# Designing a nanobody against HPr

The target is a protein of the phosphotransferase system HPr family, from Succinivibrionaceae.

Target sequence: MSLEMDIEINGKHGLHVRPCASLVKICNSDPEVKVKIRNTSENSPYVDGKSMMQVSTLRASYGQTLHFVIDGNNATQMAERIAEFLSRLD

Starting nanobody, numbered sequentially along its chain: QLQLVESGGGLVQAGGSMRLSCAASGFSSDYSMGWHRQAPGKQRELVAKIRDDTTYYDDSVKGRFTISRDNTKNTVYLQMNSLKVEDTAVYYCAALERTGRTIKLYWGQGTQVTVSS

Backbone model:
Amino acid sequence: MSLEMDIEINGKHGLHVRPCASLVKICNSDPEVKVKIRNTSENSPYVDGKSMMQVSTLRASYGQTLHFVIDGNNATQMAERIAEFLSRLD
Amino acid sequence: QLQLVESGGGLVQAGGSMRLSCAASGFSSDYSMGWHRQAPGKQRELVAKIRDDTTYYDDSVKGRFTISRDNTKNTVYLQMNSLKVEDTAVYYCAALERTGRTIKLYWGQGTQVTVSS
């Protein structure tokens, strides 16, 4: 199952190193689910949500939007976990 | 438009009970709802969520809080029993709506719950 989700970054410090690491950890919590992410505000390419190096290039600032493509049997649950985490920034 | 409206918050003594309500409007039939809370100086945390008849609770509230849904009113309730001072927080209703392949997250304005000793 392939799902798409947009999340506006509402943390004043944006997606800095610490929340990037947490997001990557969530994405790796289910090996059967694939996560691709882009910063649509910066028109970035898609990155692998399971790669800290790639996720760190997103550089999402306050007010910018990340677009997620989530594929797998538990894609809905992964989407919920990601959305709940990002709502708690800062 | 899509709206979530919380009600029912206020002041209550420790050991007491309170029920929060969240009315949803404009949503499709494929959505889940939940409650989050944010205590002073803390991060917002998930408290409970419900999709269809499946419920989920944070360990800190299991056995004390009950989430339920009235589909005829498109309203979700959080029954909070045996309240503790630690439950003091702003409580936010949230909805996660699925339309085809697209998922969107919606938030209410929040309602204050204060538990006094």

All structures and binding effects described here are computed predictions, and none has been measured.

## CDR3 along the target's helix and strand

Q: In trial 1, what does L96H do to the binder's CDR3 loop, where Leu96 rests against the target's Glu80?

A: It is predicted to diminish binding relative to the parent, the best design so far, which here is the starting nanobody. No reliable pose emerges. Histidine may be a poor replacement for leucine's nonpolar surface in this version of the binder.

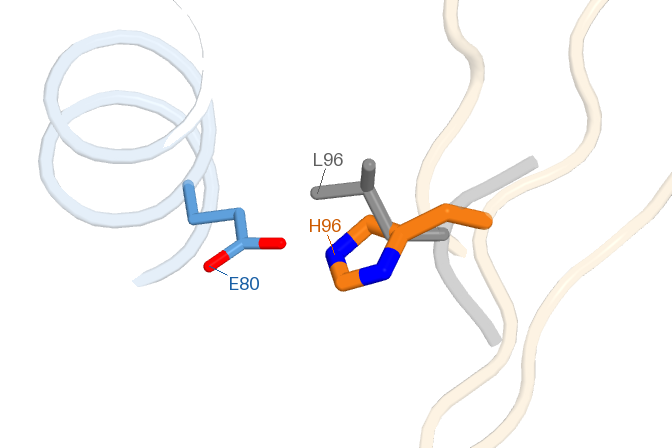
L96H beside target Glu80, with the old side chain in gray, the new one in orange and the target in blue. Here and below, any dashes link polar atoms that lie close in one sampled model; only those that persist from model to model count as bonds in the text.

Q: Binder Ile103 lies against the target's Leu3 and Met5 and forms a backbone hydrogen bond with its Glu4. How does I103K fare in trial 2?

A: Binding is predicted to diminish, and the parent stays. The variant cannot be placed with confidence, but a charged lysine probably suits this hydrophobic patch of strand poorly.

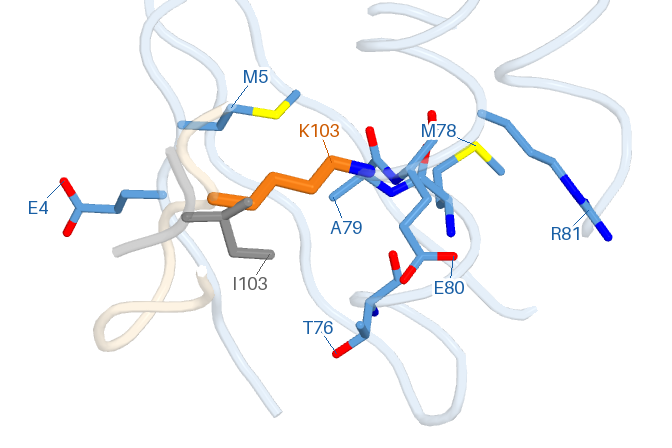
I103K laid onto the parent's pose, with target residues including Glu4, Met5 and Ala79.

Q: Trial 3 combines T102R + I103L. Binder Thr102 only grazes the target's Glu4, while Ile103 covers the same strand. What follows?

A: Predicted binding is about unchanged, and the pair is not kept. Arg102 forms salt bridges with the target's Glu4 and Asp6. Leu103 retains the backbone bond and the contact with target Leu3 but loses Met5. A gain and a loss may cancel, or neither may matter much.

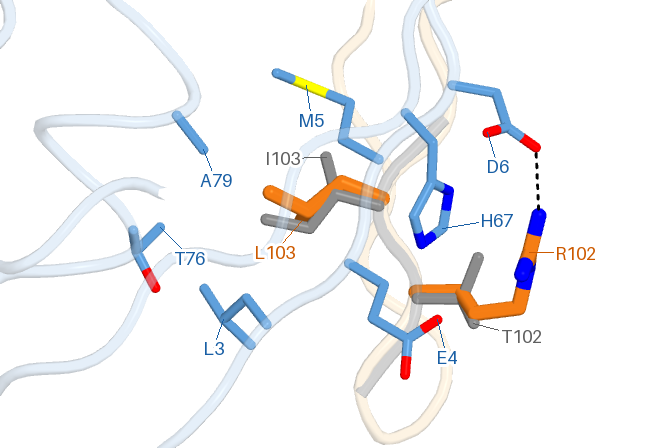
T102R + I103L with target residues including Leu3, Glu4, Met5 and Asp6.

Q: What about L96P + I103L in trial 4, replacing the leucine against target Glu80 and the isoleucine against target Leu3 and Met5?

A: The pair is predicted to diminish binding and is dropped, with no dependable pose to inspect. Proline, which restricts the backbone and lacks an amide hydrogen, is the likelier cause, since I103L was tolerated alongside T102R.

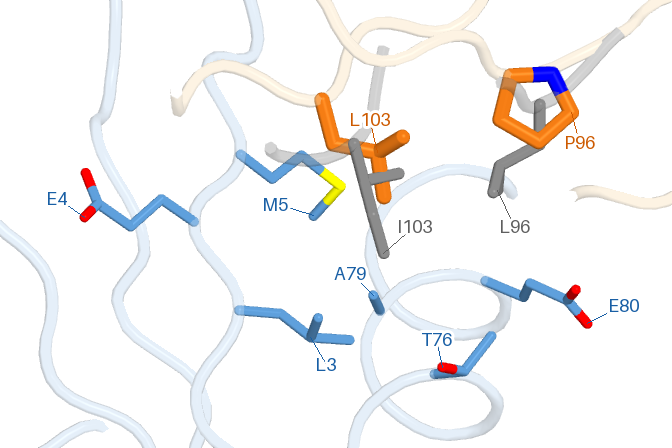
L96P + I103L laid onto the parent's pose, with target residues including Leu3, Met5 and Glu80.

## Across CDR1, CDR2 and CDR3

Q: Tyr31, in the binder's CDR1, makes no lasting contact with the target. What comes of Y31A in trial 5?

A: This substitution is predicted to boost binding, and the variant becomes the parent. Ala31 makes no lasting contact either, so the contacts do not explain the gain. Removing the bulky ring might affect how the neighboring loops settle.

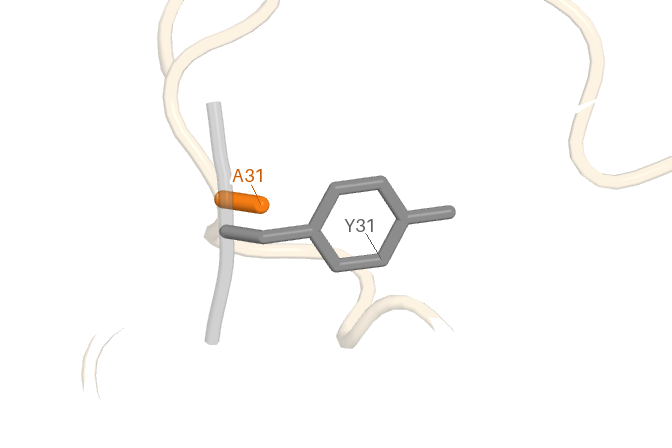
Y31A, with no target residue near enough to be drawn.

Q: In this parent, binder Arg98 touches target Leu3, while Ile103 meets the target's Leu3, Met5 and Ala79 and bonds to its Glu4 backbone. How does trial 6, R98L + I103Y, turn out?

A: Together they are predicted to diminish binding sharply, and neither is kept. The pose is uncertain. Tyrosine may be too bulky for the space between strand and helix, though this trial cannot separate the two substitutions.

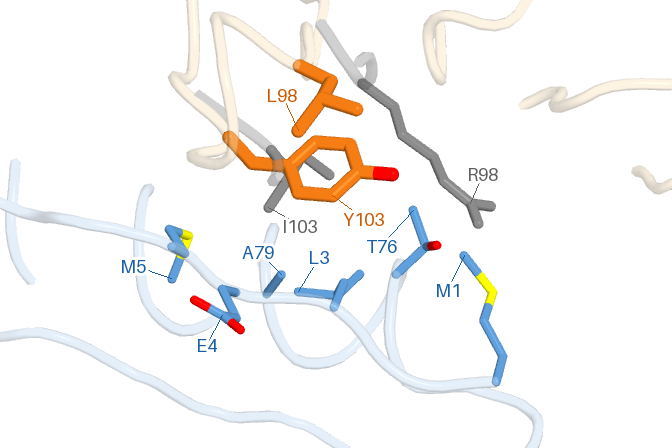
R98L + I103Y with target residues including Leu3, Met5 and Ala79.

Q: Binder Leu105 sits against Ala83 on the target's helix. What is the effect of L105S in trial 7?

A: Binding is predicted to diminish greatly, so leucine stays. No trustworthy pose results. A small, polar serine presumably cannot cover the alanine's methyl group as leucine does.

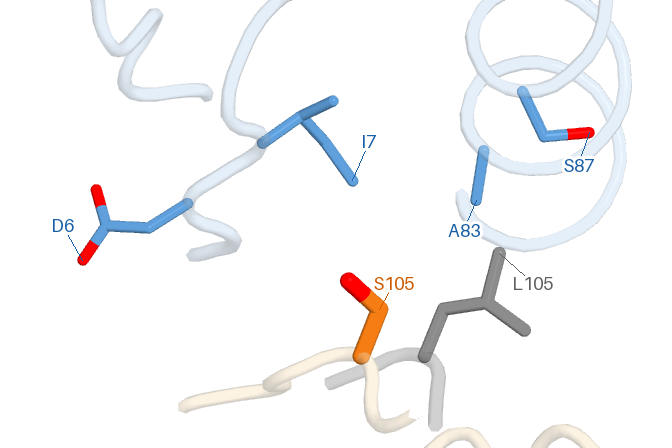
L105S with target Asp6, Ile7, Ala83 and Ser87.

Q: Trial 8 returns to binder Leu96, next to the target's Glu80. What does L96K do there?

A: Lysine is predicted to diminish binding by a wide margin and is discarded. The model settles on no clear pose. A nearby opposite charge is apparently not enough, perhaps because the long, flexible side chain fits this position badly.

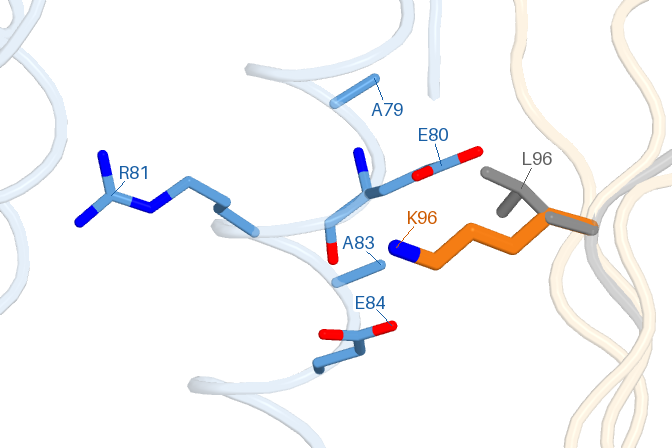
L96K laid onto the parent's pose, with target residues including Glu80, Ala83 and Glu84.

Q: Lys49 in the binder's CDR2 forms a salt bridge with target Glu80, and binder Arg101 pairs backbone to backbone with target Glu4. What happens with K49R + R101L in trial 9?

A: The combination is predicted to diminish binding severely, leaving the parent in place. There is no reliable pose, and either substitution could be responsible. Arginine keeps the charge at 49 but alters its shape and reach, while leucine removes a positive charge near an acidic stretch of strand.

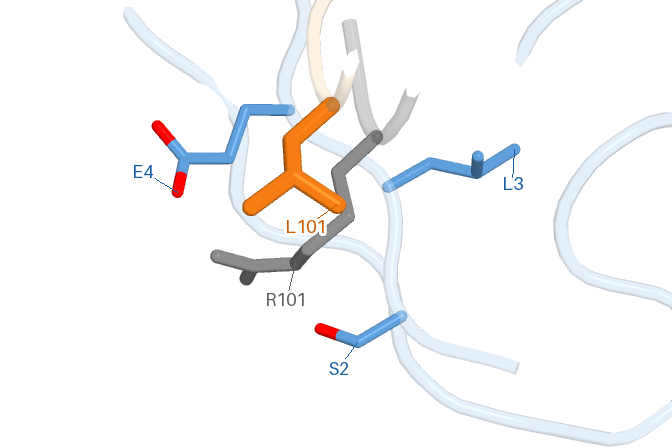
R101L with target Ser2, Leu3 and Glu4.

## Around the target's Glu80, Glu84 and Leu3

Q: Trial 10 makes L96H + T102H, where binder Leu96 leans on target Glu80 and binder Thr102 brushes target Glu4. What is the result?

A: The pair is predicted to boost binding strongly, and both join Y31A in the new parent. His96 lies against the target's Glu80 and Glu84 and hydrogen bonds to Glu84, which binder Leu105 now also touches. His102 still only skims target Glu4.

A ring that can both pack and donate a hydrogen bond plausibly suits this acidic helix. Yet L96H alone was predicted to diminish binding in trial 1, so any benefit seems to depend on Ala31, His102 or both. Neither new histidine can take sole credit.

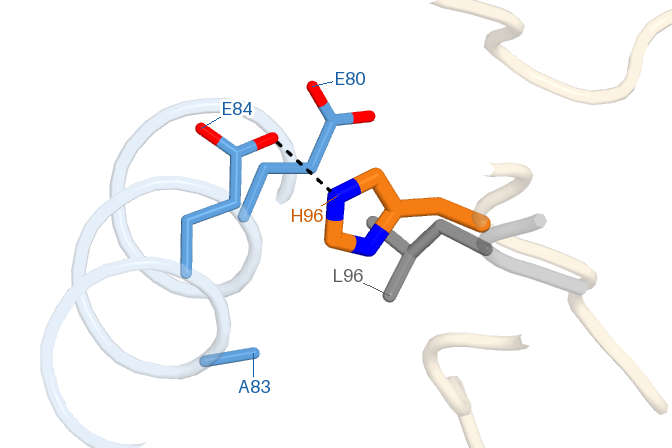
L96H with target Glu80, Ala83 and Glu84.

Q: Binder Arg98 contacts target Leu3, and binder Leu105 now spans target Ala83 and Glu84. How does R98K + L105E compare in trial 11?

A: It is predicted to diminish binding steeply and is set aside. No pose is well defined. R98K preserves charge, whereas L105E puts an acid beside an acid, making it the more plausible cause, although it is not isolated here.

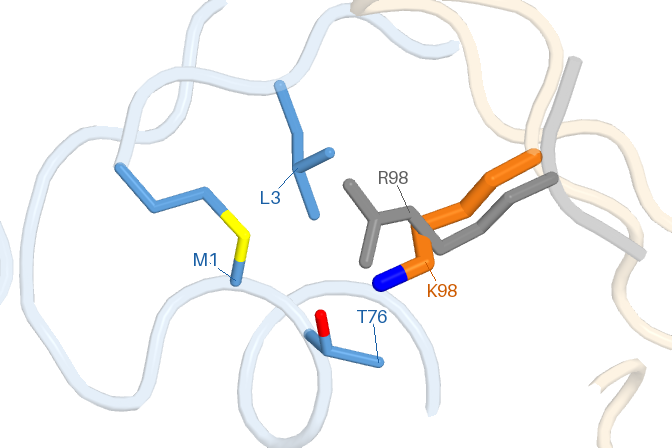
R98K with target Met1, Leu3 and Thr76.

Q: In trial 12, what does K49E do, given that binder Lys49 now forms salt bridges with the target's Glu80 and Glu84?

A: Reversing the charge is predicted to diminish binding greatly, so Lys49 remains. The variant has no convincing pose. Glutamate cannot make those salt bridges and would probably be repelled by the helix.

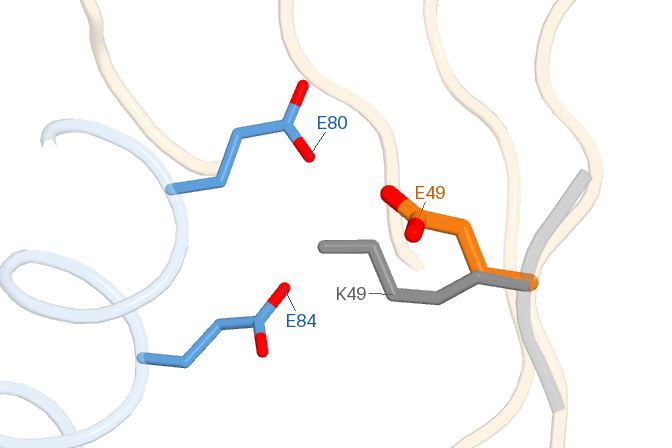
K49E laid onto the parent's pose, with target Glu80 and Glu84.

Q: Trial 13 makes R98L alone, at the binder arginine that rests on target Leu3. Where does that lead?

A: Binding is predicted to get a boost, and Leu98 is carried forward in the parent. It keeps the contact with target Leu3, while binder Arg101 stops packing against target Glu4. Leucine probably matches its hydrophobic partner without bringing a charge along. This points toward I103Y as the trouble in trial 6, though the parent there was different.

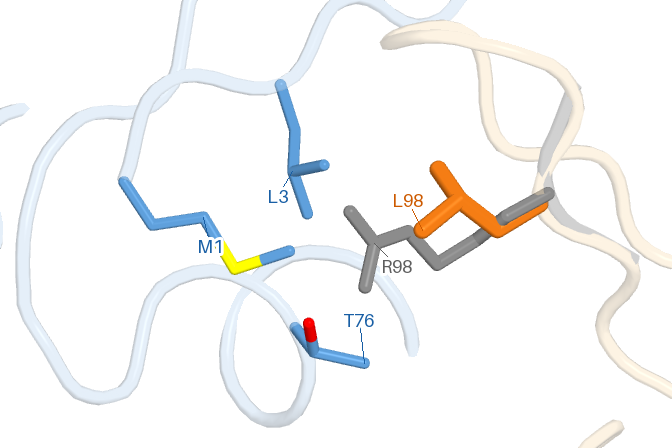
R98L with target Met1, Leu3 and Thr76.

## Binder position 105 on the helix

Q: With binder Leu105 still covering target Ala83 and Glu84, what does L105P bring in trial 14?

A: Proline is predicted to diminish binding sharply and is not kept. Pro105 touches the target's Ile7 and Ala83 but not its Glu84, and binder His96 loses its packing and hydrogen bond with that glutamate. Proline's shape or backbone constraint may disturb the neighboring contacts.

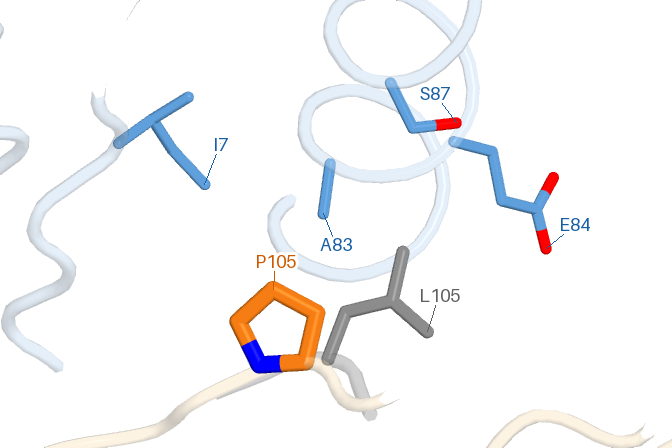
L105P with target Ile7, Ala83, Glu84 and Ser87.

Q: How does L105E fare by itself in trial 15, replacing the same leucine over target Ala83 and Glu84?

A: Binding is predicted to diminish heavily, and the parent stands. Glu105 still meets Ala83 and hydrogen bonds to the backbone of Glu84, but the two negative charges lie close together. Binder His96 also loses its hydrogen bond to Glu84. Repulsion likely outweighs the new bond, in keeping with trial 11.

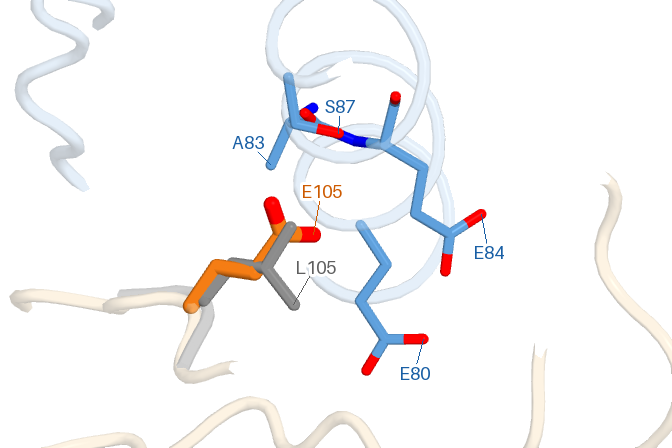
L105E with target Glu80, Ala83, Glu84 and Ser87.

Q: Trial 16 tries L105T. What happens when threonine takes the leucine's place against target Ala83 and Glu84?

A: It is predicted to diminish binding, though less than proline or glutamate, and leucine is retained. Thr105 scarcely reaches Ala83, while binder Arg101 regains its packing against target Glu4. Taken together, the substitutions at 105 suggest that both length and nonpolar character matter.

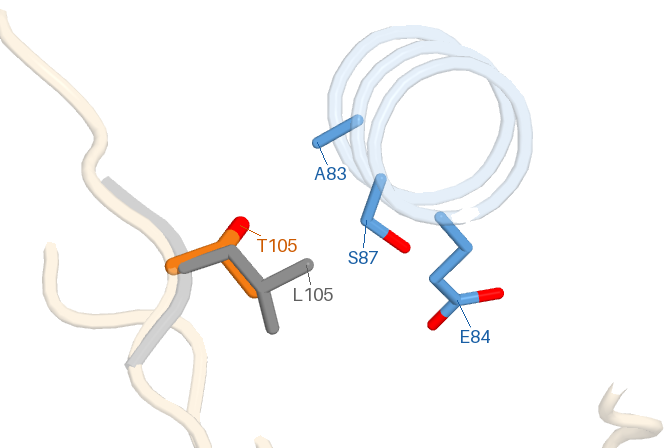
L105T with target Ala83, Glu84 and Ser87.

## The binder's Arg51 and Arg101

Q: Arg51, in the binder's CDR2, forms a salt bridge with target Glu80. What does R51S do in trial 17?

A: The substitution is predicted to diminish binding greatly and is dropped. Ser51 makes no consistent contact, and the nanobody shifts. Binder Ser32 loses its hydrogen bond to target Glu80, while binder His36 and Lys49 let go of target Glu84. Binder Arg44 gains packing and a salt bridge with Glu84, and Arg101 settles against target Glu4, evidently without making up the loss. Arg51 appears to help anchor the whole pose.

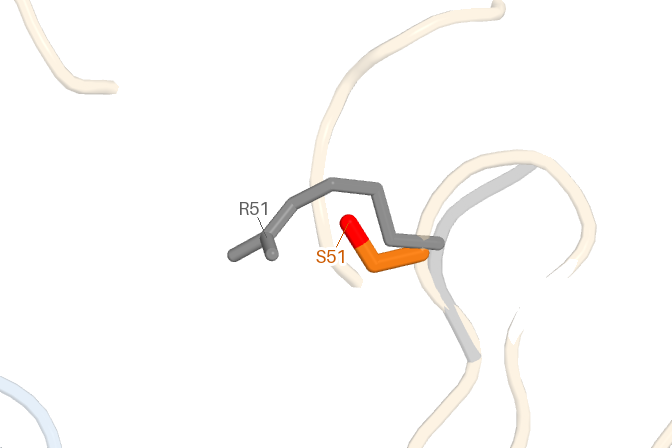
R51S with the parent laid onto the new pose and no target residue near enough to be drawn.

Q: Trial 18 makes R51W + R101E, changing the arginine paired with target Glu80 and the one whose backbone bonds to target Glu4. How does it fare?

A: Binding is predicted to diminish severely, and the parent is retained. No pose can be assigned with confidence. Tryptophan cannot supply the salt bridge, and Glu101 would bring negative charge near target Glu4, so either or both could contribute.

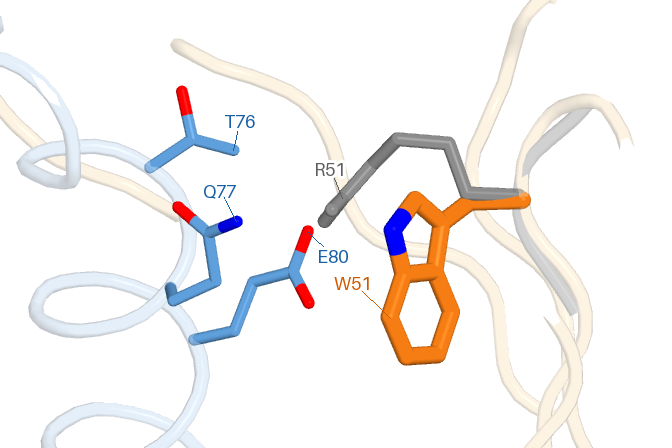
R51W laid onto the parent's pose, with target Thr76, Gln77 and Glu80.

## The interface as a whole

The best design comes from trial 13 and carries Y31A + L96H + R98L + T102H. Together these substitutions are predicted to boost binding greatly over the start, and the interface is modelled with confidence.

Final sequence: QLQLVESGGGLVQAGGSMRLSCAASGFSSDASMGWHRQAPGKQRELVAKIRDDTTYYDDSVKGRFTISRDNTKNTVYLQMNSLKVEDTAVYYCAAHELTGRHIKLYWGQGTQVTVSS

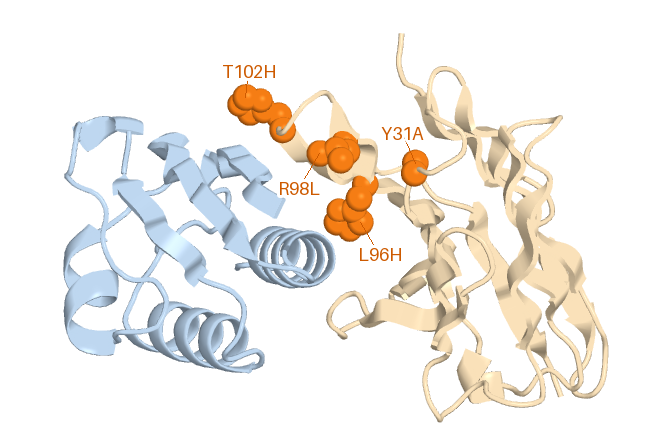
The final complex, with the target in pale blue, the binder in pale orange and the side chains that differ from the start as orange spheres.

At the target's acidic helix, the predictions favor well-placed positive charges and hydrogen bond donors. Binder Lys49 pairs with target Glu80 and Glu84, and binder Arg51 with Glu80, supported by the binder's Ser32 and His36. Histidine at 96 hydrogen bonds to Glu84, but it is favored only in designs that also carry Ala31 and His102.

Around these polar contacts, the predictions favor branched, nonpolar side chains: Leu98 against target Leu3, Ile103 against target Met5 and Ala79, and Leu105 over target Ala83 and Glu84. The backbone at binder positions 101 and 103 pairs with target Glu4. In the binder's framework, Trp107 rests on target Ser87 and Gln43 bonds to the backbone of target Arg88, though neither is tested by substitution.

The predictions argue against reversing the charge at binder position 49, removing it at 51, placing lysine at 96 or 103, and putting a short polar residue, an acid or proline at 105. Proline at 96 and tyrosine at 103 also look unfavorable, but each appears only as part of a pair.